# Binder substitutions against a polyhydroxyalkanoic acid system family protein

How does a small helical protein hold a patch that is mostly oily but edged with hydroxyls and charges? That is the problem posed by this site on a polyhydroxyalkanoic acid system family protein from Betaproteobacteria. The binder is a 69-residue minibinder. Nothing here is measured: all structures and outcomes are computed.

Target sequence, possibly one domain of the protein: MATIRVVRKHGLTQAKAKLAAEKMAKDLHRRFDLVCTWDDDYCRFERSGLNGNMRVDKEEITLDVKLGFLLSAVAPSIERAIHEELDELVGEPGAKAPKAAPKASPKAAAKPSSKRKG

Starting binder: ESFFKFIVSIMSPEEKLYIAKKLRKKGGKFSKDDKEFYRFLKKYPDSEELYKYLEENKEYFEEALNEDD

Predicted starting complex, target first:
Amino acid sequence: MATIRVVRKHGLTQAKAKLAAEKMAKDLHRRFDLVCTWDDDYCRFERSGLNGNMRVDKEEITLDVKLGFLLSAVAPSIERAIHEELDELVGEPGAKAPKAAPKASPKAAAKPSSKRKG
Amino acid sequence: ESFFKFIVSIMSPEEKLYIAKKLRKKGGKFSKDDKEFYRFLKKYPDSEELYKYLEENKEYFEEALNEDD
Repeated sequence: MATIRVVRKHGLTQAKAKLAAEKMAKDLHRRFDLVCTWDDDYCRFERSGLNGNMRVDKEEITLDVKLGFLLSAVAPSIERAIHEELDELVGEPGAKAPKAAPKASPKAAAKPSSKRKG
Repeated sequence: ESFFKFIVSIMSPEEKLYIAKKLRKKGGKFSKDDKEFYRFLKKYPDSEELYKYLEENKEYFEEALNEDD
């Protein structure tokens, strides 16, 4: 069975990071029938075929996901989706992905300068 | 809003084919989750290989789908 671990620096206060994580947990519960149980800054979530936990501390959100037999086959795609959700939820932190994020920031090269009248 | 609709929407064509093969080789009775997975794979066959595999094994899948009637 596959296990996914994602550690993401959130770049927020812990209180704001927790509010964001709680919103995500409620959305996941409503959308996907994930049962989410909070204990302070620690959330346990589960449904058939998937269980895990999410921890929010002062600097990071840590997500551990265990995938059942069928979902293990698509663990890489699920992990990518988790990264995308965290990016949208807390924004891109500057510390953990300086090399990957800037180089993976396409289209910033939409250059208007050569069209300027001089 | 279905969990398996979301899961299938993020999968590559190769992953979809792999799951179809796992379901075919599972043996025994399909769980509710297995049936949902199959339904969404069948609904969105985004490669010729997946479509052909599902058609070649249609009798097996349809029987498993109707087991609990």

The site offers hydrophobic F32, F69, L70, L71, A73, V74 and I78 alongside polar R47, S48 and S77. Each design is compared with the parent sequence, meaning the best binder so far. Substitutions are always in the binder.

## Y18K + K22M

Both positions lie in helix 2. Y18 rests against target A73, while K22 lies along target F69 and L70 and hydrogen-bonds to the F69 backbone. Mutant: Y18K + K22M; predicted classification: affinity-enhancing.

K18 still meets A73, M22 keeps the packing without the hydrogen bond, and binder I7 now reaches target V74. Flexible chains may settle well on this surface, but neither substitution can be credited alone. This design becomes the parent sequence.

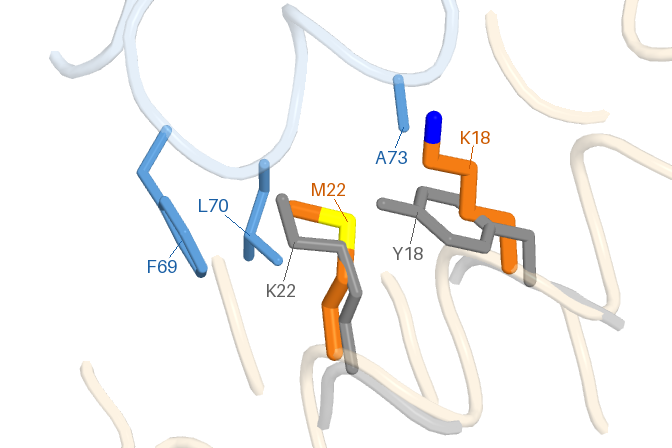
K22M and Y18K near target F69, L70 and A73, with old side chains gray, new ones orange and target residues blue. In every panel, a dashed line is a polar contact in that particular model; only those that persist from model to model count as bonds in the text.

## E15D

E15, in helix 2, contacts target V74 and hydrogen-bonds to both the side chain and the backbone of target S77. Think of E15D as a predicted downgrade to binding.

D15 keeps V74 and the bond to the S77 side chain, but the backbone bond disappears, as does the contact between binder I7 and V74. The charge is unchanged, so the likely problem is reach: aspartate is a methylene shorter. E15 stays.

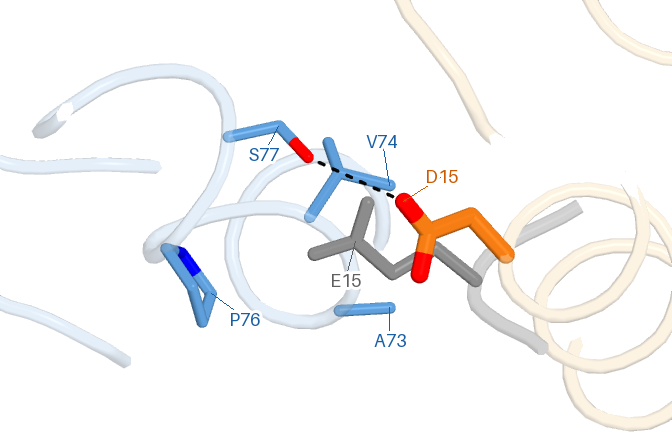
E15D beside target A73, V74, P76 and S77.

## I10Q + L23M

I10, in helix 1, sits against target S77 and I78, and its backbone hydrogen-bonds to S77. L23, in helix 2, touches target L70. Flagging I10Q + L23M: predicted to be far looser than the parent sequence.

The variant has no reliable placement on the target. A polar amide next to I78 is a plausible cause, though L23M could contribute. Both are dropped.

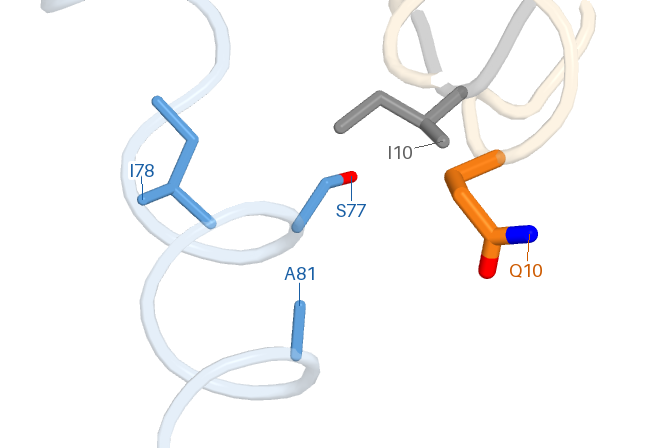
I10Q with target S77, I78 and A81.

## E15S

Serine replaces the helix 2 glutamate that contacts target V74 and bonds to target S77. According to the prediction, E15S makes the binder worse at holding the target.

No trustworthy bound arrangement emerges. Serine can form hydrogen bonds, but is probably too short to supply those of glutamate. The parent sequence stands.

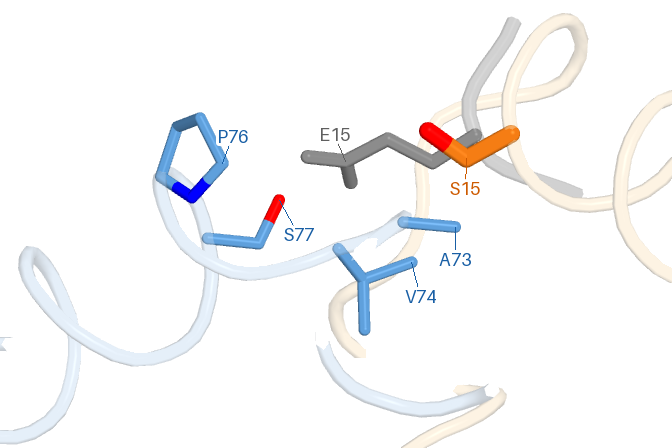
E15S near target A73, V74, P76 and S77.

## E15Y

The same glutamate, with its links to target V74 and S77, now becomes an aromatic residue. Mutant: E15Y; predicted classification: strongly affinity-reducing.

The binding geometry is left uncertain. Tyrosine has length, but its rigid ring presumably cannot present a polar group where the carboxylate sits. Taken with aspartate and serine, this suggests that both reach and shape matter, and E15 is retained.

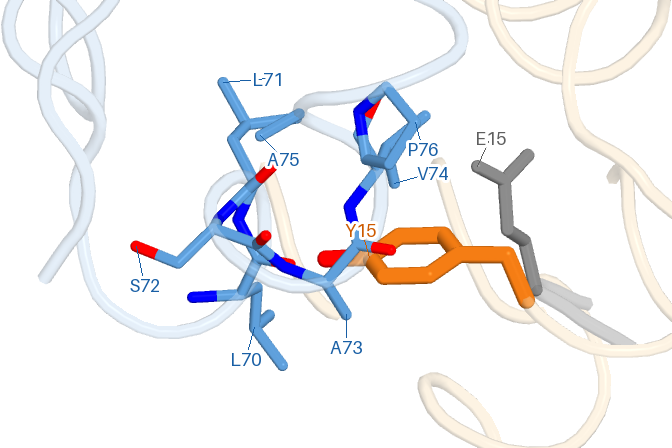
E15Y laid onto the earlier design's pose, with target L70 through P76.

## I19V

I19, in helix 2, nestles against target L70, A73 and V74. Think of I19V as a predicted upgrade to binding.

V19 only grazes those residues, and binder E15 loses its contact with V74. Thinner contacts do not explain a gain, although a smaller side chain might let the surrounding helices seat more comfortably. I19V joins the parent sequence.

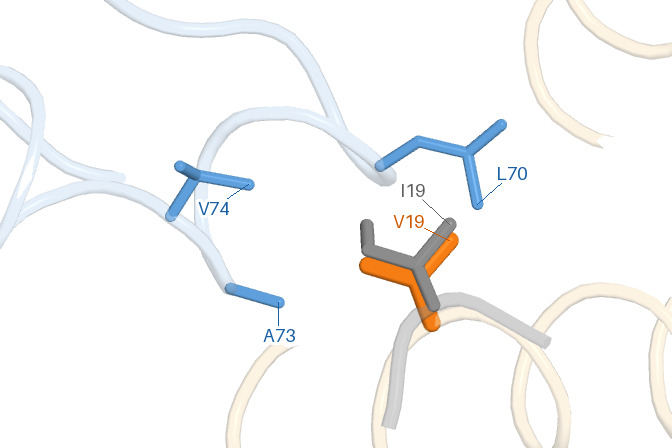
I19V facing target L70, A73 and V74.

## M11L + M22F + D33N

M11, in the loop after helix 1, touches target V74, and M22 in helix 2 covers target F69, L70 and A73. Binder D33, in helix 3, forms a salt bridge with target R47 and a hydrogen bond with target S48. Flagging M11L + M22F + D33N: expected to be much looser than the parent sequence.

The prediction cannot place this binder with confidence. Asparagine lacks the charge for the salt bridge, and both methionines give way to less adaptable shapes, so there are several possible causes. None of these substitutions is kept.

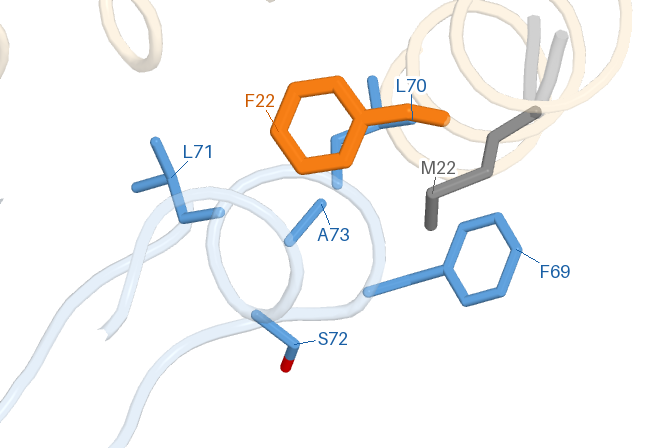
M22F laid onto the earlier design's pose, with target F69 through A73.

## F3Q

F3, in helix 1, lies against target F32, R47 and L71. According to the prediction, F3Q makes the binder far worse at holding the target.

Q3 merely brushes target F32, D33 and R47, and contacts change along the helix. Binder F6 picks up target R31 and binder I7 picks up F32, but I7 and I10 both lose target I78, and I10 loses a backbone hydrogen bond to target R80. The phenyl ring appears to anchor helix 1 in a way that a polar amide cannot. F3 stays.

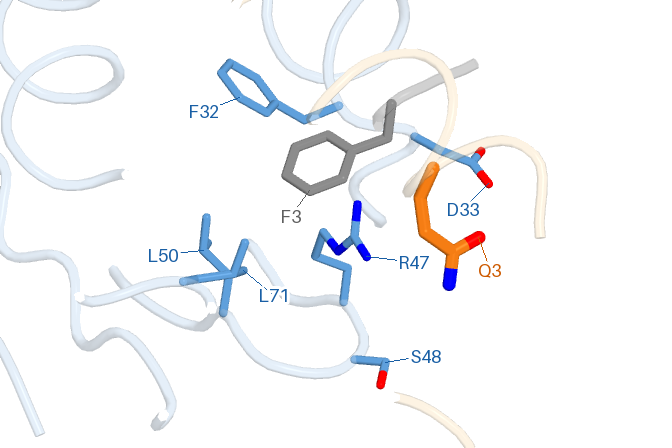
F3Q among target F32, D33, R47, S48, L50 and L71.

## F6Q + I7E + E15W

In helix 1, F6 contacts target F32, and I7 contacts target L71, V74 and I78. E15 in helix 2 bonds to target S77. Mutant: F6Q + I7E + E15W; predicted classification: strongly affinity-reducing.

No dependable complex is obtained. Burying a carboxylate at position 7 would be costly, and tryptophan is unlikely to reproduce the bonds of E15, but the individual effects are unresolved. The parent sequence is unchanged.

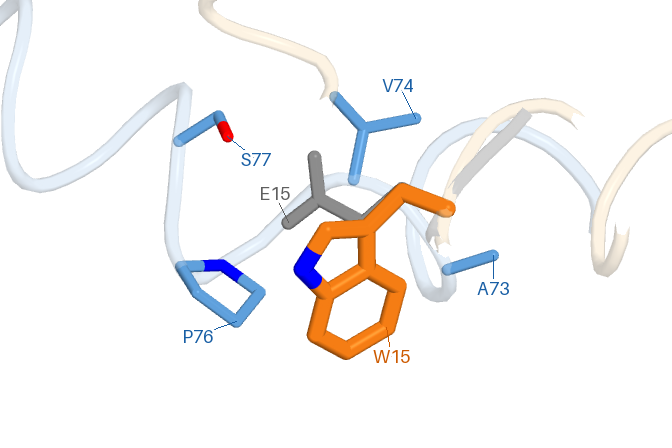
E15W laid onto the earlier design's pose, near target A73, V74, P76 and S77.

## F4K + I10A + M11V + D33Y

F4 in helix 1 skims target R47 and L71. I10 contacts target S77 and I78, with backbone bonds to S77 and R80. Loop residue M11 meets target V74, and binder D33 pairs with target R47 and S48. Think of this set as a large predicted downgrade to binding.

The docking is too uncertain to read. Positions 10 and 11 lose hydrophobic bulk, position 33 loses its charge, and a lysine arrives near R47. Any of these could hurt, and all are discarded.

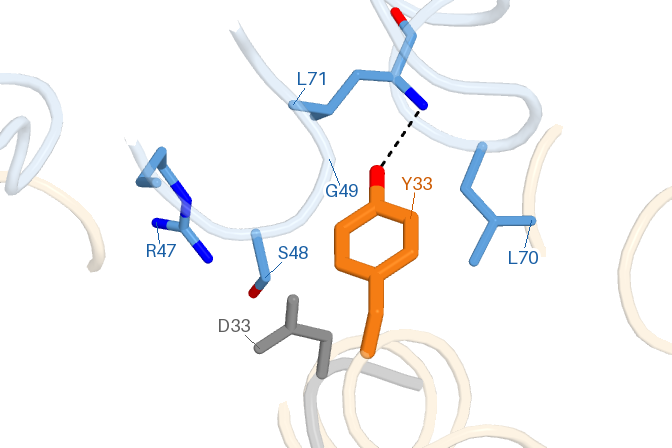
D33Y with target R47, S48, G49, L70 and L71.

## E1A + I10N + M11E + E15Y

E1, at the binder's N terminus, lightly touches target R31 and F32. I10, M11 and E15 together cover target V74, S77 and I78. Flagging E1A + I10N + M11E + E15Y: predicted to be far looser than the parent sequence.

The binder finds no convincing position. E15Y alone gave a large predicted loss in an earlier parent sequence and may suffice here, so little is learned about the other substitutions. Nothing carries forward.

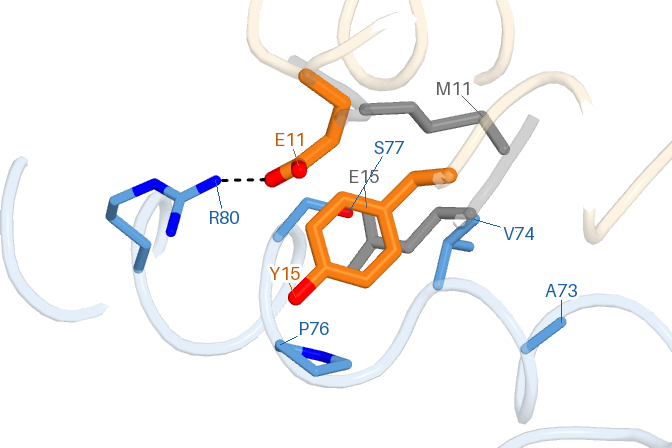
E15Y and M11E near target A73, V74, P76, S77 and R80.

## S12G + M22E + D33T + F37N

Loop residue S12 grazes target S77, and M22 covers target F69, L70 and A73. In helix 3, binder D33 engages target R47 and S48, while F37 rests on target L70 and L71. According to the prediction, these substitutions make the binder much worse at holding the target.

The bound pose is unresolved. Removing the salt bridge while making the cover over L70 polar probably undermines this side of the interface, though no single substitution is isolated. The set is rejected.

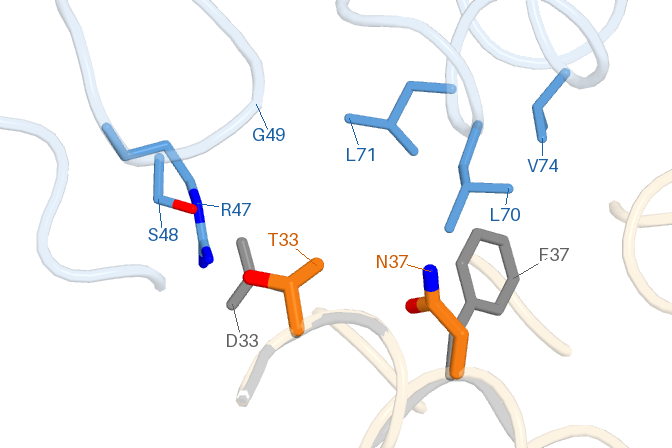
D33T and F37N laid onto the earlier design's pose, with target R47, S48, G49, L70, L71 and V74.

## F3Y + I7K + S12L

F3 and I7 in helix 1 share target L71, with F3 also meeting target F32 and R47, and I7 meeting target V74 and I78. S12 just reaches target S77. Mutant: F3Y + I7K + S12L; predicted classification: strongly affinity-reducing.

No credible interface forms. A charge among the hydrophobic neighbors of I7 is a likely cause, as with I7E, but neither charge is tested alone and the added hydroxyl at position 3 may matter too. The parent sequence remains.

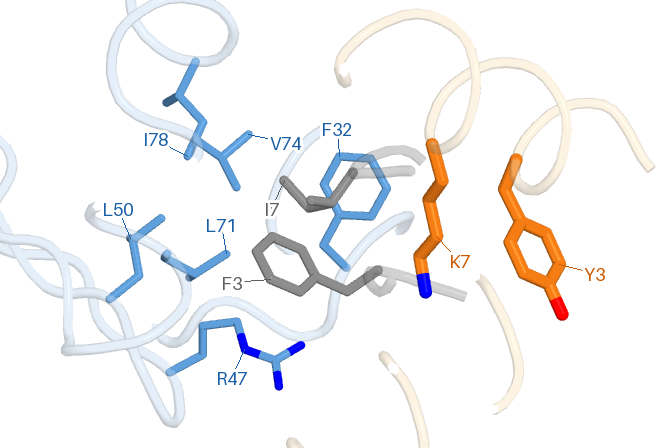
F3Y and I7K laid onto the earlier design's pose, among target F32, R47, L50, L71, V74 and I78.

## E1Q + F6Y + S12T + M22K

E1 brushes target R31 and F32, F6 lies against F32, and S12 skims target S77. M22 spans target F69, L70 and A73. Think of this combination as a predicted upgrade to binding.

Q1 lightly touches R31, Y6 keeps F32, and T12 stays at the edge of S77. K22 preserves the packing and restores the hydrogen bond to the F69 backbone, while binder E15 regains target V74. Lysine plausibly suits this spot by offering a hydrocarbon stem with a polar tip. Still, both K22M and its reversal occur in improved designs, so the credit cannot be assigned. All four substitutions enter the parent sequence.

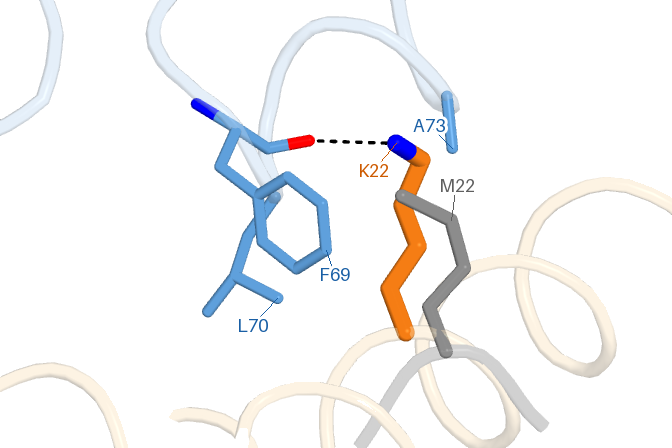
M22K beside target F69, L70 and A73.

## F3L + F4M

In helix 1, F3 contacts target F32, R47 and L71, while F4 only grazes R47. Flagging F3L + F4M: predicted to be looser than the parent sequence.

L3 keeps F32 and R47 but misses L71, M4 remains marginal, and binder I10 loses target I78, as it does with F3Q. Leucine is hydrophobic but may be too small to seat the helix as phenylalanine does. The pair is dropped.

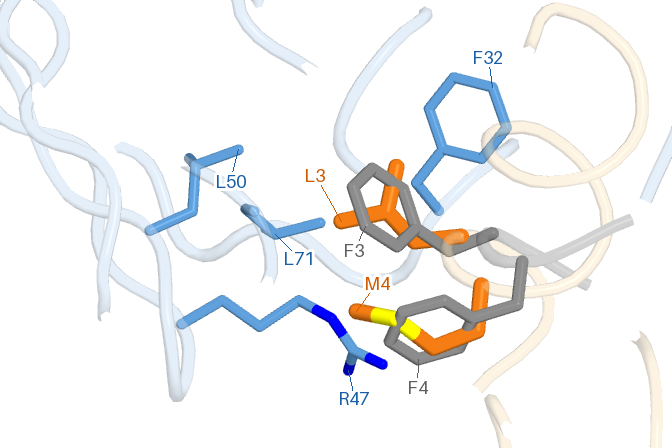
F3L and F4M near target F32, R47, L50 and L71.

## K21R + F40L + E63A

K21, F40 and E63 sit in helices 2, 3 and 4, respectively, with no persistent target contact. According to the prediction, these substitutions make the binder no better or worse at holding the target.

The new residues also stay clear of the target, which probably accounts for the tolerance. The parent sequence is kept as it is.

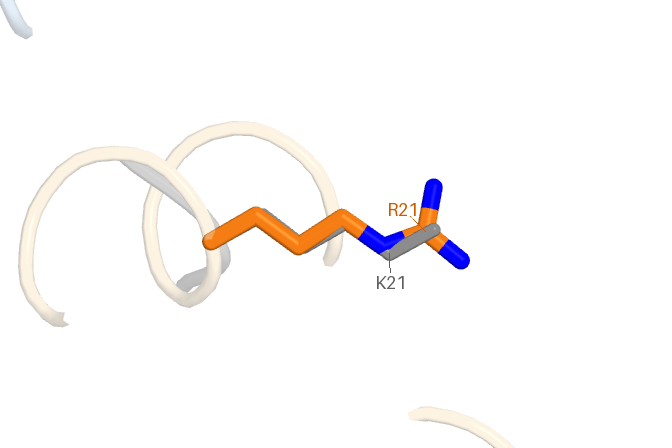
K21R, with no target residue close enough to be drawn.

## P45A + E59D + D68P

P45 and D68 lie in loops and E59 in helix 4, and none touches the target steadily. Mutant: P45A + E59D + D68P; predicted classification: affinity-enhancing.

The replacements make no steady contact either, so the interface does not explain the gain. Removing one proline and adding another could alter backbone preferences, but that is conjecture. This design becomes the parent sequence.

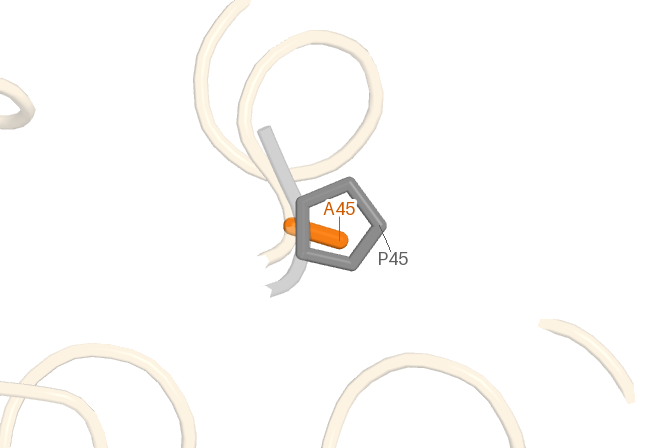
P45A, with no target residue near enough to be shown.

## F4M

F4, in helix 1, now rests against target R47. Think of F4M as a neutral substitution for predicted binding.

M4 touches R47 only lightly, and binder K18 loses target A73, without apparent cost. This suggests that F3L drives the loss seen with F3L + F4M, although the parent sequences differ slightly. F4 is retained.

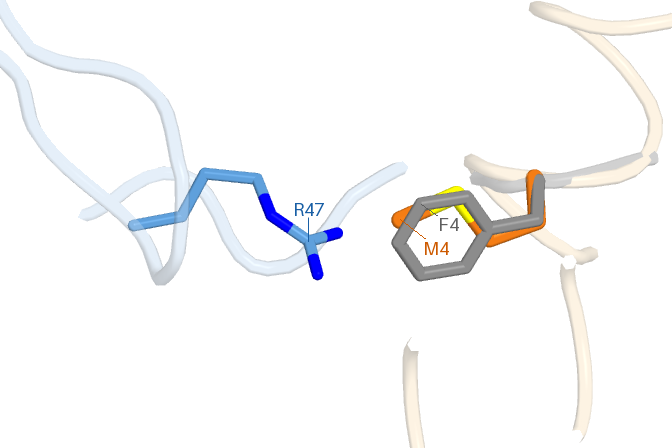
F4M next to target R47.

## The final design

The best design carries E1Q + F6Y + S12T + Y18K + I19V + P45A + E59D + D68P, with position 22 back at lysine. It is predicted to bind far better than the start, and its interface is modelled with confidence.

Final binder: QSFFKYIVSIMTPEEKLKVAKKLRKKGGKFSKDDKEFYRFLKKYADSEELYKYLEENKDYFEEALNEPD

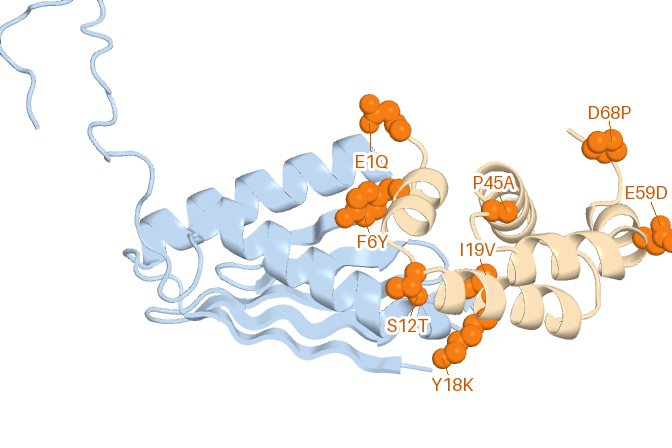
The final complex, with the target pale blue, the binder pale orange and side chains that differ from the start as orange spheres.

## What this target wants

The predictions favor a continuous hydrophobic face held in register by polar contacts. The clearest preferences are phenylalanine at binder position 3, against target F32, R47 and L71, and glutamate at position 15, bonding to target S77. Glutamine at 3, probably leucine there too, and aspartate, serine or tyrosine at 15 are best avoided. Valine is favored over isoleucine at 19, so extra bulk does not always help.

Evidence from combined substitutions is less specific. It favors keeping binder I7, I10 and M11 over target V74 and I78, L23 and F37 over target L70 and L71, and D33 opposite target R47 and S48. Designs that put polar or charged side chains at 7, 10, 11 or 37, or remove the charge at 33, all fare much worse in the predictions. Position 6 accepts phenylalanine or tyrosine against target F32, and position 22 accepts a long, flexible lysine or methionine beside target F69, while position 4 tolerates methionine in place of its ring.